The target is NAD(P)H-quinone oxidoreductase subunit I, chloroplastic, from Clostridiales bacterium, possibly a single domain of it.

Target sequence: MPKVEINSKTCKACELCVDACPKKVLALGDHVNPSGYRYAVVVNQDACIACKMCAIRCPDGAIEIYK

Starting minibinder: SSSFEQFAEDMLNYDYTPEELKDIGDSMEKTYKDIVKEKGKSEKHKKDIKDLKDLLKIYKDLHKKYKKDQSPKIQKLLLMIMNLIMIMMYYLLN

The two are predicted to dock like this:
């Protein structure tokens, strides 16, 4: 099963990954990282199809996808 | 974790449904529009953006064919084109 991981420390709340995901796996969370940004969280891991579009779109390199 | 290139090679063996391939194609098209908005006036990237547009058209045409004939050959071509599109988008965005 594909697994999406987000580095909460490097995320800057741009939501580009949320917009890129065709299966609505990600959303902007309610918690704030040490730099003062909200960050993306996984809200529906089971829907992930390992397409990697979220990782491609993240300008901060905060997303990894594992099989 | 694997590098992007290793992950892209692993995708060549992934068994996506026609619906999943359409969903991925829609996401790639949306990202292409963002790239054009951000870099579309750059002479540096003009050829790459044109090539990306052409690859997206090829993907869309192959997907239509795959819906009619879900052969392994068409599936493999779709995955190879998708992989190339993603690599190009990755470098244009970074």
């Amino acid at each position: 099963m594909p697994k999406v991981e987000i580095n909460s420390k490097t995320c800057k709340a741009c939501e580009l990954c949320v917009d890129a995901c065709p299966k609505k796996v990600l959303a902007l969370g309610d918690h704030v990282n040490p730099s003062g940004y909200r960050y993306a969280v996984v809200v529906n891991q089971d829907a992930c199809i390992a397409c990697k579009m979220c990782a491609i779109r993240c300008p901060d390199g905060a997303i990894e996808i594992y099989k | 974790s694997s590098s992007f290139e290793q992950f892209a090679e692993d995708m060549l063996n992934y068994d996506y449904t026609p619906e999943e391939l359409k969903d991925i194609g829609d996401s790639m098209e949306k990202t292409y529009k963002d790239i054009v908005k951000e870099k579309g006036k750059s002479e540096k990237h003009k050829k790459d953006i044109k090539d990306l547009k052409d690859l997206l058209k090829i993907y869309k045409d192959l997907h239509k064919k795959y819906k009619k004939d879900q052969s392994p050959k068409i599936q493999k071509l779709l995955l190879m084109i998708m992989n190339l599109i993603m690599i190009m988008m990755y470098y244009l965005l970074n």

All structures and outcomes here are computed, and none has been checked by experiment.

## Round 1: F7Q and T31W

With F7Q and T31W, the binder is predicted to bind much more weakly, so the starting sequence remains the working design. In helix 2, T31 touches only the target's M53, whereas tryptophan spreads over A20, M53, I56 and R57. In helix 1, Q7 keeps the target's K52 but gives up A50. The binder's Y16 also loses its hydrogen bond to the target's I49 backbone, suggesting that the bulky indole may gain surface by unseating other contacts.

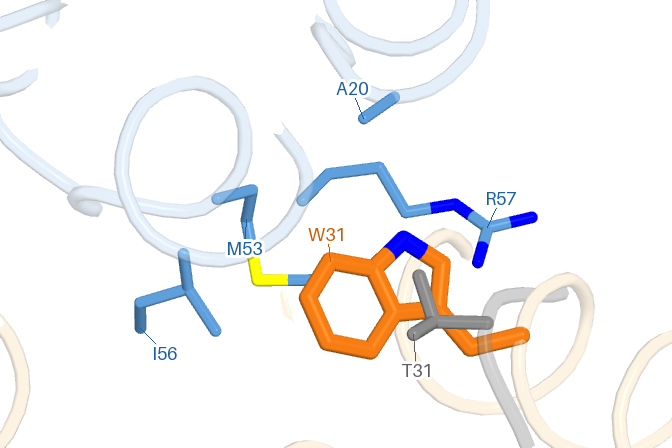
T31W beside the target's A20, M53, I56 and R57, with the old side chain gray, the new one orange and target residues blue. Here and below, any dashes link polar atoms that lie close in one sampled model; the description keeps to bonds found in a majority of the models.

## Round 2: F7E and M80K

F7E and M80K make the modelled interaction stronger, and both enter the working design. E7 lies against the target's K52 and lets go of A50, while the binder's M11 now reaches K52 too. Glutamate may suit a lysine neighbour, but no salt bridge appears, and the target's like-charged E64 is close. Position 80 has no lasting target contact as either residue, so the contacts leave the gain largely unexplained.

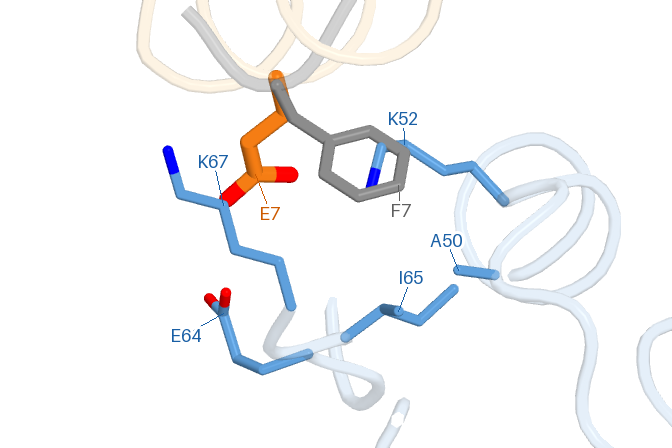
F7E near the target's A50, K52 and E64.

## Round 3: E7D, D10I, D34Q and L93K

The combination of E7D, D10I, D34Q and L93K falls far behind in the prediction and is dropped. D7 adds the target's I65, and I10 finds Y66 and K67. However, neutral Q34 forfeits the aspartate's salt bridge to the target's R57, and K93 only grazes I56, where leucine covered both I56 and R57. Removing a negative charge and adding a positive one around this arginine plausibly outweighs the new contacts.

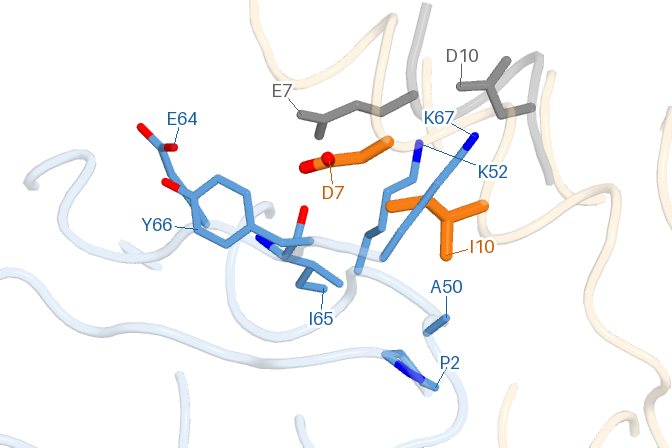
E7D and D10I with the target's K52, I65, Y66 and K67.

## Round 4: M28F and M86F

When M28F and M86F are introduced, the modelled interaction gets weaker, and neither is kept. F28 meets the target's M53 as methionine did. In helix 4, F86 keeps the target's I56 but trades C51 and M53 for K52, while the binder's F4 loses K52 and I56. Rigid rings may fit this nonpolar patch less readily than flexible methionines.

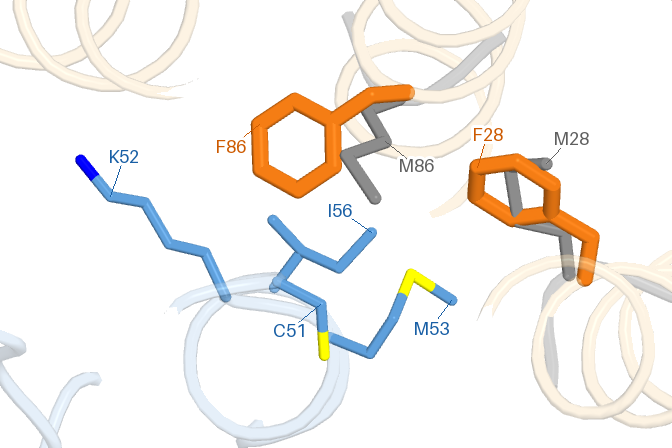
M28F and M86F beside the target's C51, K52, M53 and I56.

## Round 5: E7Y, M11V, E20D and S27A

A variant carrying E7Y, M11V, E20D and S27A comes out behind in the prediction and is set aside. Y7 adds the target's I65 and D20 gains a salt bridge to K23, while the shorter V11 no longer reaches C51. A27 loses the target's M53 and, having no hydroxyl, the serine's hydrogen bond to the A20 backbone. That bond is a plausible cost, though the substitutions are not separated.

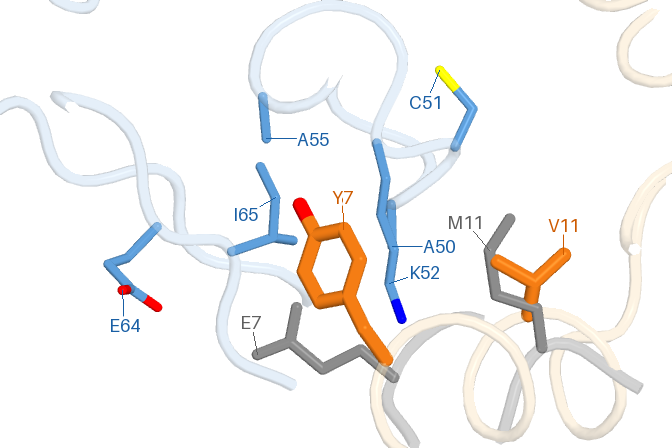
E7Y and M11V near the target's C51, K52 and I65.

## Round 6: D10E, Y14F, Y16A and L93Y

D10E, Y14F, Y16A and L93Y together weaken predicted binding sharply, and the working design stands. The binder's loop residue Y16 rests on the target's I49 and hydrogen-bonds to the backbone of I49 and A50; alanine preserves none of this, probably removing an anchor. F14 leaves the target's A50 and just brushes I49, E10 scarcely reaches K67, and Y93 keeps R57 but loses I56.

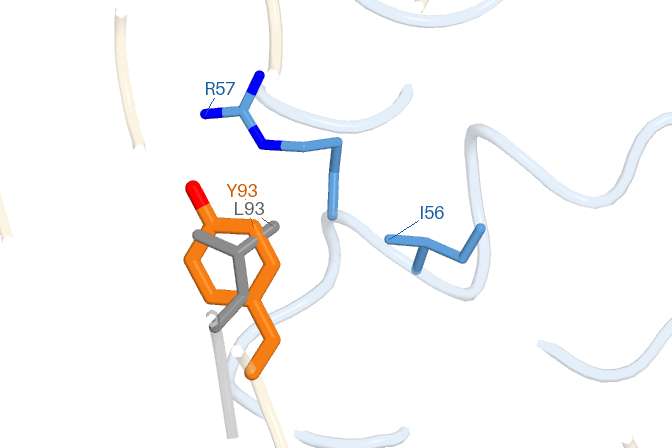
L93Y beside the target's I56 and R57.

## Round 7: N13E, T31I, M88I and L92I

With N13E, T31I, M88I and L92I, the binder is predicted to bind more tightly, and all four join the working design. Only position 31 has steady target contact. Isoleucine keeps threonine's branched shape but replaces the hydroxyl with hydrocarbon, extending from the target's M53 to A20 and R57. The binder's M86 also gains K52, and M89 gains I56. A snugger nonpolar fit is a reasonable inference, although the other substitutions may contribute indirectly.

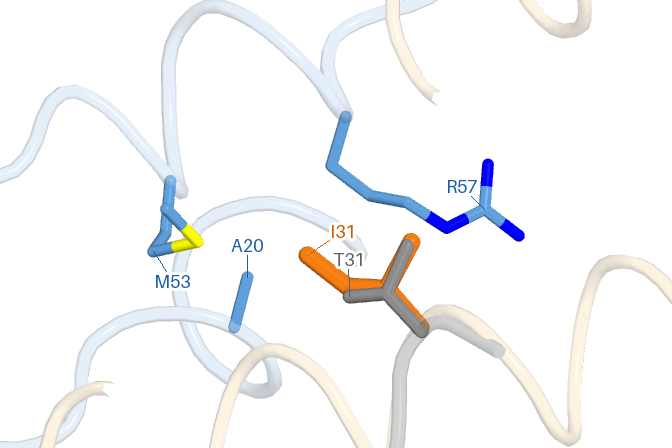
T31I with the target's A20, M53 and R57.

## Round 8: I24E and E38R

After I24E and E38R, the design comes out far behind in the prediction and is discarded. It has no reliable placement on the target, so only the old contacts offer clues. I24 sits against the target's I49 and C51, a poor setting for a carboxylate. E38 forms a salt bridge with the target's R57, which arginine would be expected to repel. Either change could be responsible.

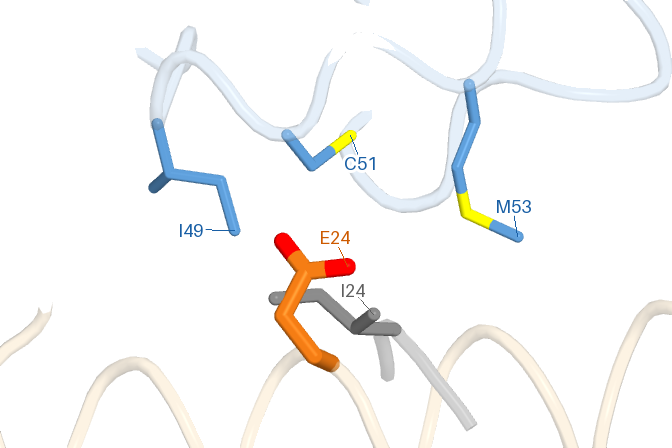
I24E near the target's I49, C51 and M53.

## Round 9: M11I, D23M, I24W and M28L

The modelled interaction gets much weaker with M11I, D23M, I24W and M28L, and none is retained. Again the binding geometry is uncertain. Methionine cannot reproduce D23's salt bridge to the target's K23, and tryptophan may be too large for I24's place against I49 and C51. The other substitutions reshape side chains that meet the target's C51, K52 and M53. Hydrophobicity alone is apparently not enough here.

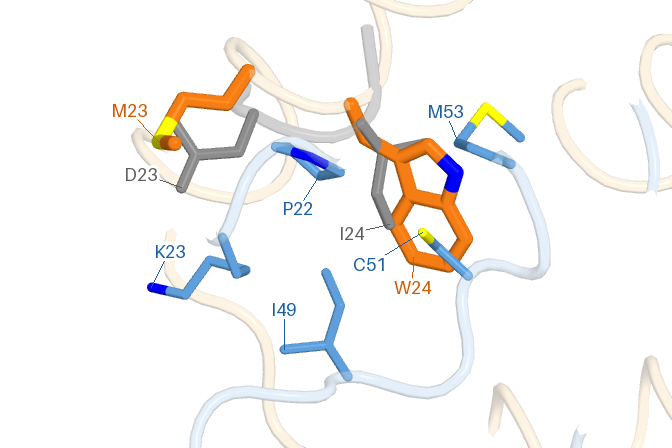
I24W and D23M by the target's P22, K23, I49 and C51.

## Round 10: I24V, S27T, I31M and E38Q

I24V, S27T, I31M and E38Q yield a design predicted to bind far more weakly, which is not adopted. The shorter V24 only skims the target's I49 and C51. T27 touches the target's A20 without serine's hydrogen bond, M31 retains only M53, and Q38 loses the salt bridge to R57. Each substitution looks conservative, yet together they seem to loosen the hold of helix 2 along its length.

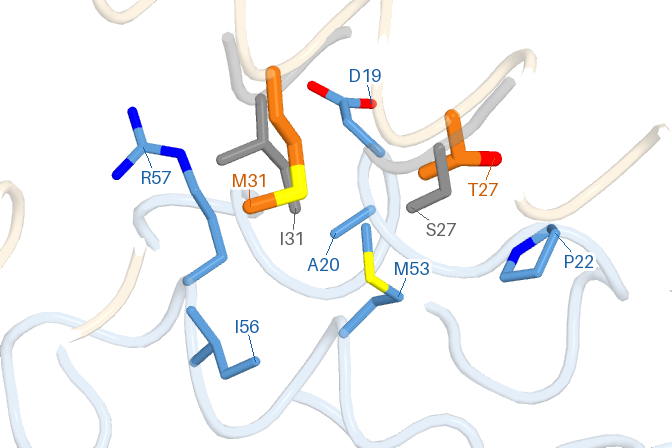
S27T and I31M with the target's A20, P22, M53 and R57.

## Round 11: Q6D, E7F, E20D and I87S

Combining Q6D, E7F, E20D and I87S leaves the binder behind in the prediction, so the working design is unchanged. F7 meets the target's K52 as glutamate did, and positions 6 and 87 make no lasting target contact. D20 bridges to the target's K23, and the binder's D10 and E13 pair with K67. These added salt bridges may not compensate for the binder's F4 leaving I56 and M11 leaving K52.

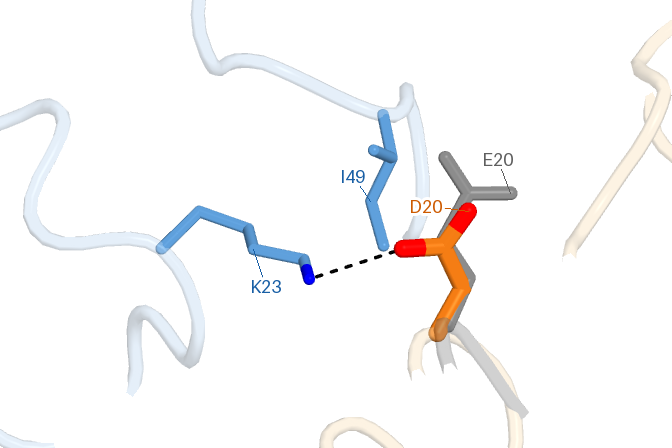
E20D beside the target's K23 and I49.

## Round 12: Y14H and I31L

Predicted binding weakens with Y14H and I31L, and the pair is left out. Y14 leans on the target's K67, whereas H14 makes only glancing contact with I49. L31 holds the target's M53 and R57 but misses A20, and the binder's M86 and M89 lose the contacts gained in round 7. Since leucine and isoleucine are isomers, any cost at position 31 probably reflects where the side chain branches.

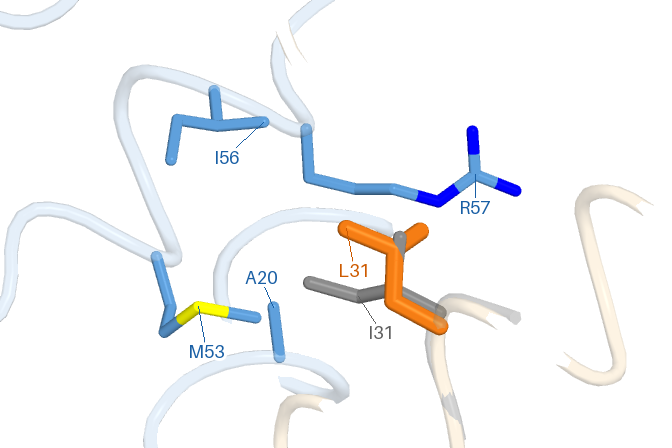
I31L near the target's A20, M53 and R57.

## Round 13: E7L and E20K

E7L and E20K put the design far behind in the prediction, and it goes no further. The binder adopts a different pose: position 7 leaves the target's K52 to brush L16 and R57, while position 20 leaves I49 to graze C58 and P59. Both substitutions make the binder less negative, which may disfavor its original seat near the target's K23 and K52.

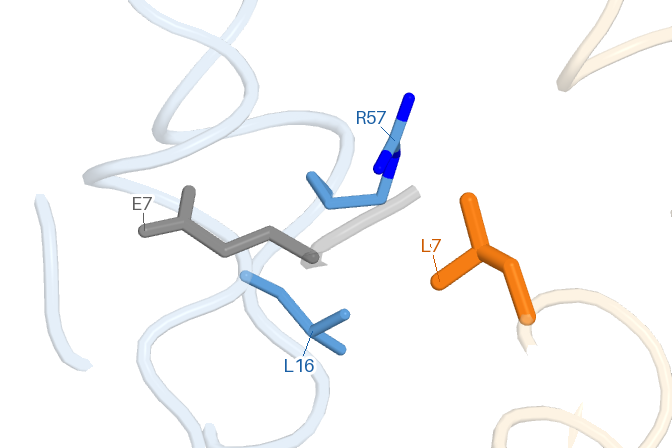
E7L with the target's L16 and R57, the old binder superimposed on the new pose.

## Round 14: E9K and M11V

With E9K and M11V, the modelled interaction is essentially unchanged, and the working design stays. Position 9 has no persistent target contact with either charge. V11 only skims the target's A50 and K52, where methionine lay against C51 and K52, but the binder's M82 picks up C51, perhaps compensating. This suggests that M11V alone does not account for round 5.

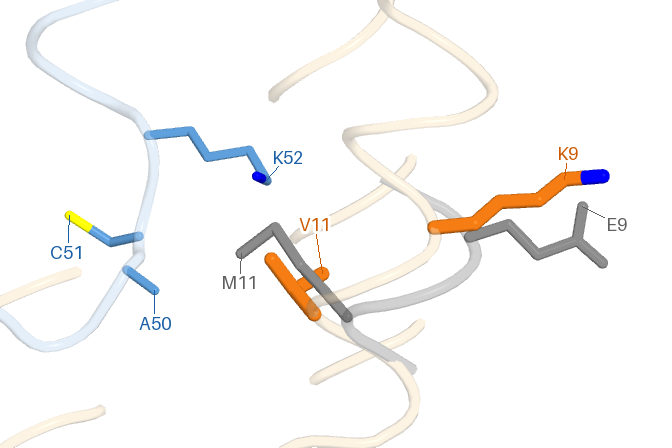
M11V and E9K, with the target's A50, C51 and K52.

## Round 15: E29A and D51E

E29A and D51E come out about level in the prediction and are not carried forward. Neither binder position, in helices 2 and 3 respectively, engages the target before or after. Removing a charge or lengthening a side chain appears to matter little at these sites.

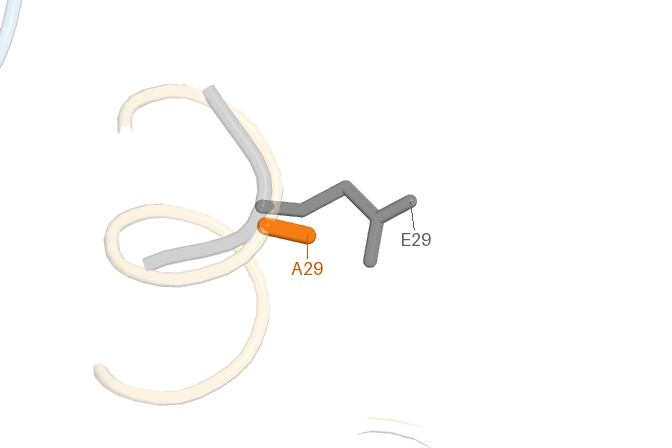
E29A, with no target residue close enough to draw.

## Round 16: D61I and Q70E

Predicted binding hardly moves with D61I and Q70E, and the working design is retained. The binder's position 61 in helix 3 and position 70 in a loop stay clear of the target, so the new hydrophobic group and the new charge find no partner there.

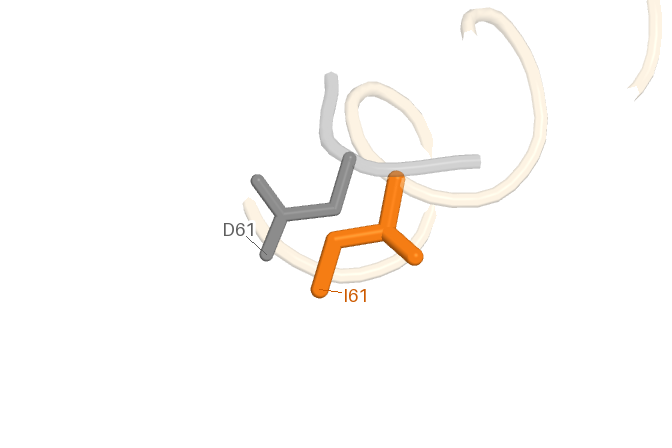
D61I, with no target residue near enough to be shown.

## Round 17: S2P, Y14M, E20D and K65I

The set S2P, Y14M, E20D and K65I leaves the modelled interaction much as it was and is not taken up. Positions 2 and 65 lack steady target contact. M14 preserves tyrosine's contact with the target's K67, so a ring seems dispensable. D20 keeps the target's I49 and again bridges to K23, but the binder's D23 loses P22, and the extra ion pair brings no evident net benefit.

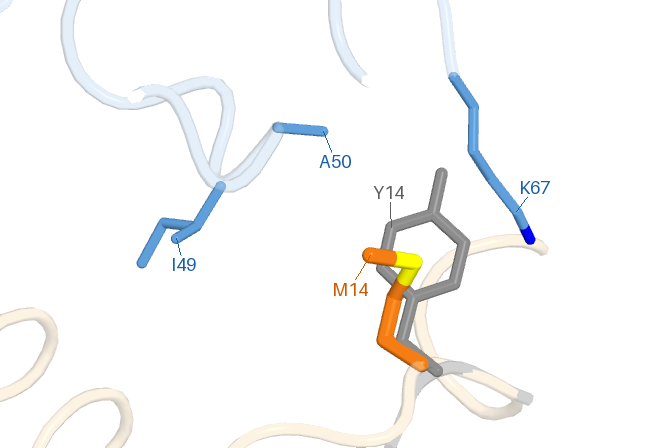
Y14M near the target's I49, A50 and K67.

## Round 18: Y14F, S27A, I31T and M86L

With Y14F, S27A, I31T and M86L, the binder is predicted to bind more weakly, and the substitutions are dropped. F14 adds the target's A50, and the binder's E7 gains a salt bridge to K52. However, A27 loses the hydrogen bond to the target's A20 and the contact with M53, T31 misses A20, and L86 holds only I56, giving up K52 and M53. Thinner coverage around A20 and M53 is a likely explanation.

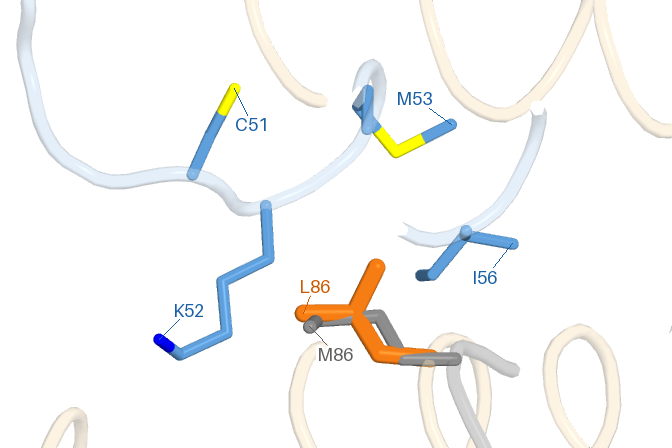
M86L beside the target's C51, K52, M53 and I56.

## What the target asks of a binder

The best design overall is that of round 7, carrying F7E, N13E, T31I, M80K, M88I and L92I. It comes out ahead of the starting design in the prediction, and its interface is modelled with confidence.

Final sequence: SSSFEQEAEDMLEYDYTPEELKDIGDSMEKIYKDIVKEKGKSEKHKKDIKDLKDLLKIYKDLHKKYKKDQSPKIQKLLLKIMNLIMIIMYYILN

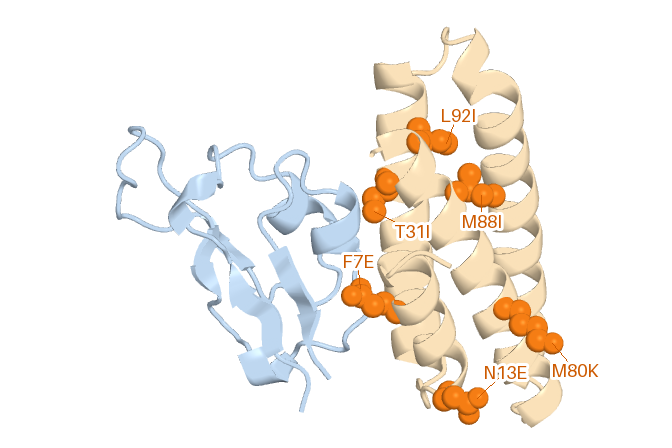
The final complex, with the target pale blue, the binder pale orange and side chains that differ from the start as orange spheres.

The predictions favor medium-sized nonpolar side chains over the target's I49, C51, M53 and I56: isoleucine at binder positions 24 and 31, methionine at 28, 86 and 89, and leucine at 93, with F4 also covering I56. The binder's Y16 and S27 add hydrogen bonds to the target backbone, the first at I49 and A50, the second at A20. Acidic residues suit the basic rim, with the binder's D23 facing K23, D34 and E38 facing R57, and E7 near K52.

Because substitutions came in groups, these preferences remain inferences. The predictions disfavor large rings at binder positions 24, 31 and 86, a shortened or charged residue at 24, loss of Y16 or S27, and positive charge at 20, 38 or 93. They tolerate valine at 11, methionine at 14, aspartate at 20 and several changes away from the interface, but give little reward for new contacts that come at the expense of the central fit.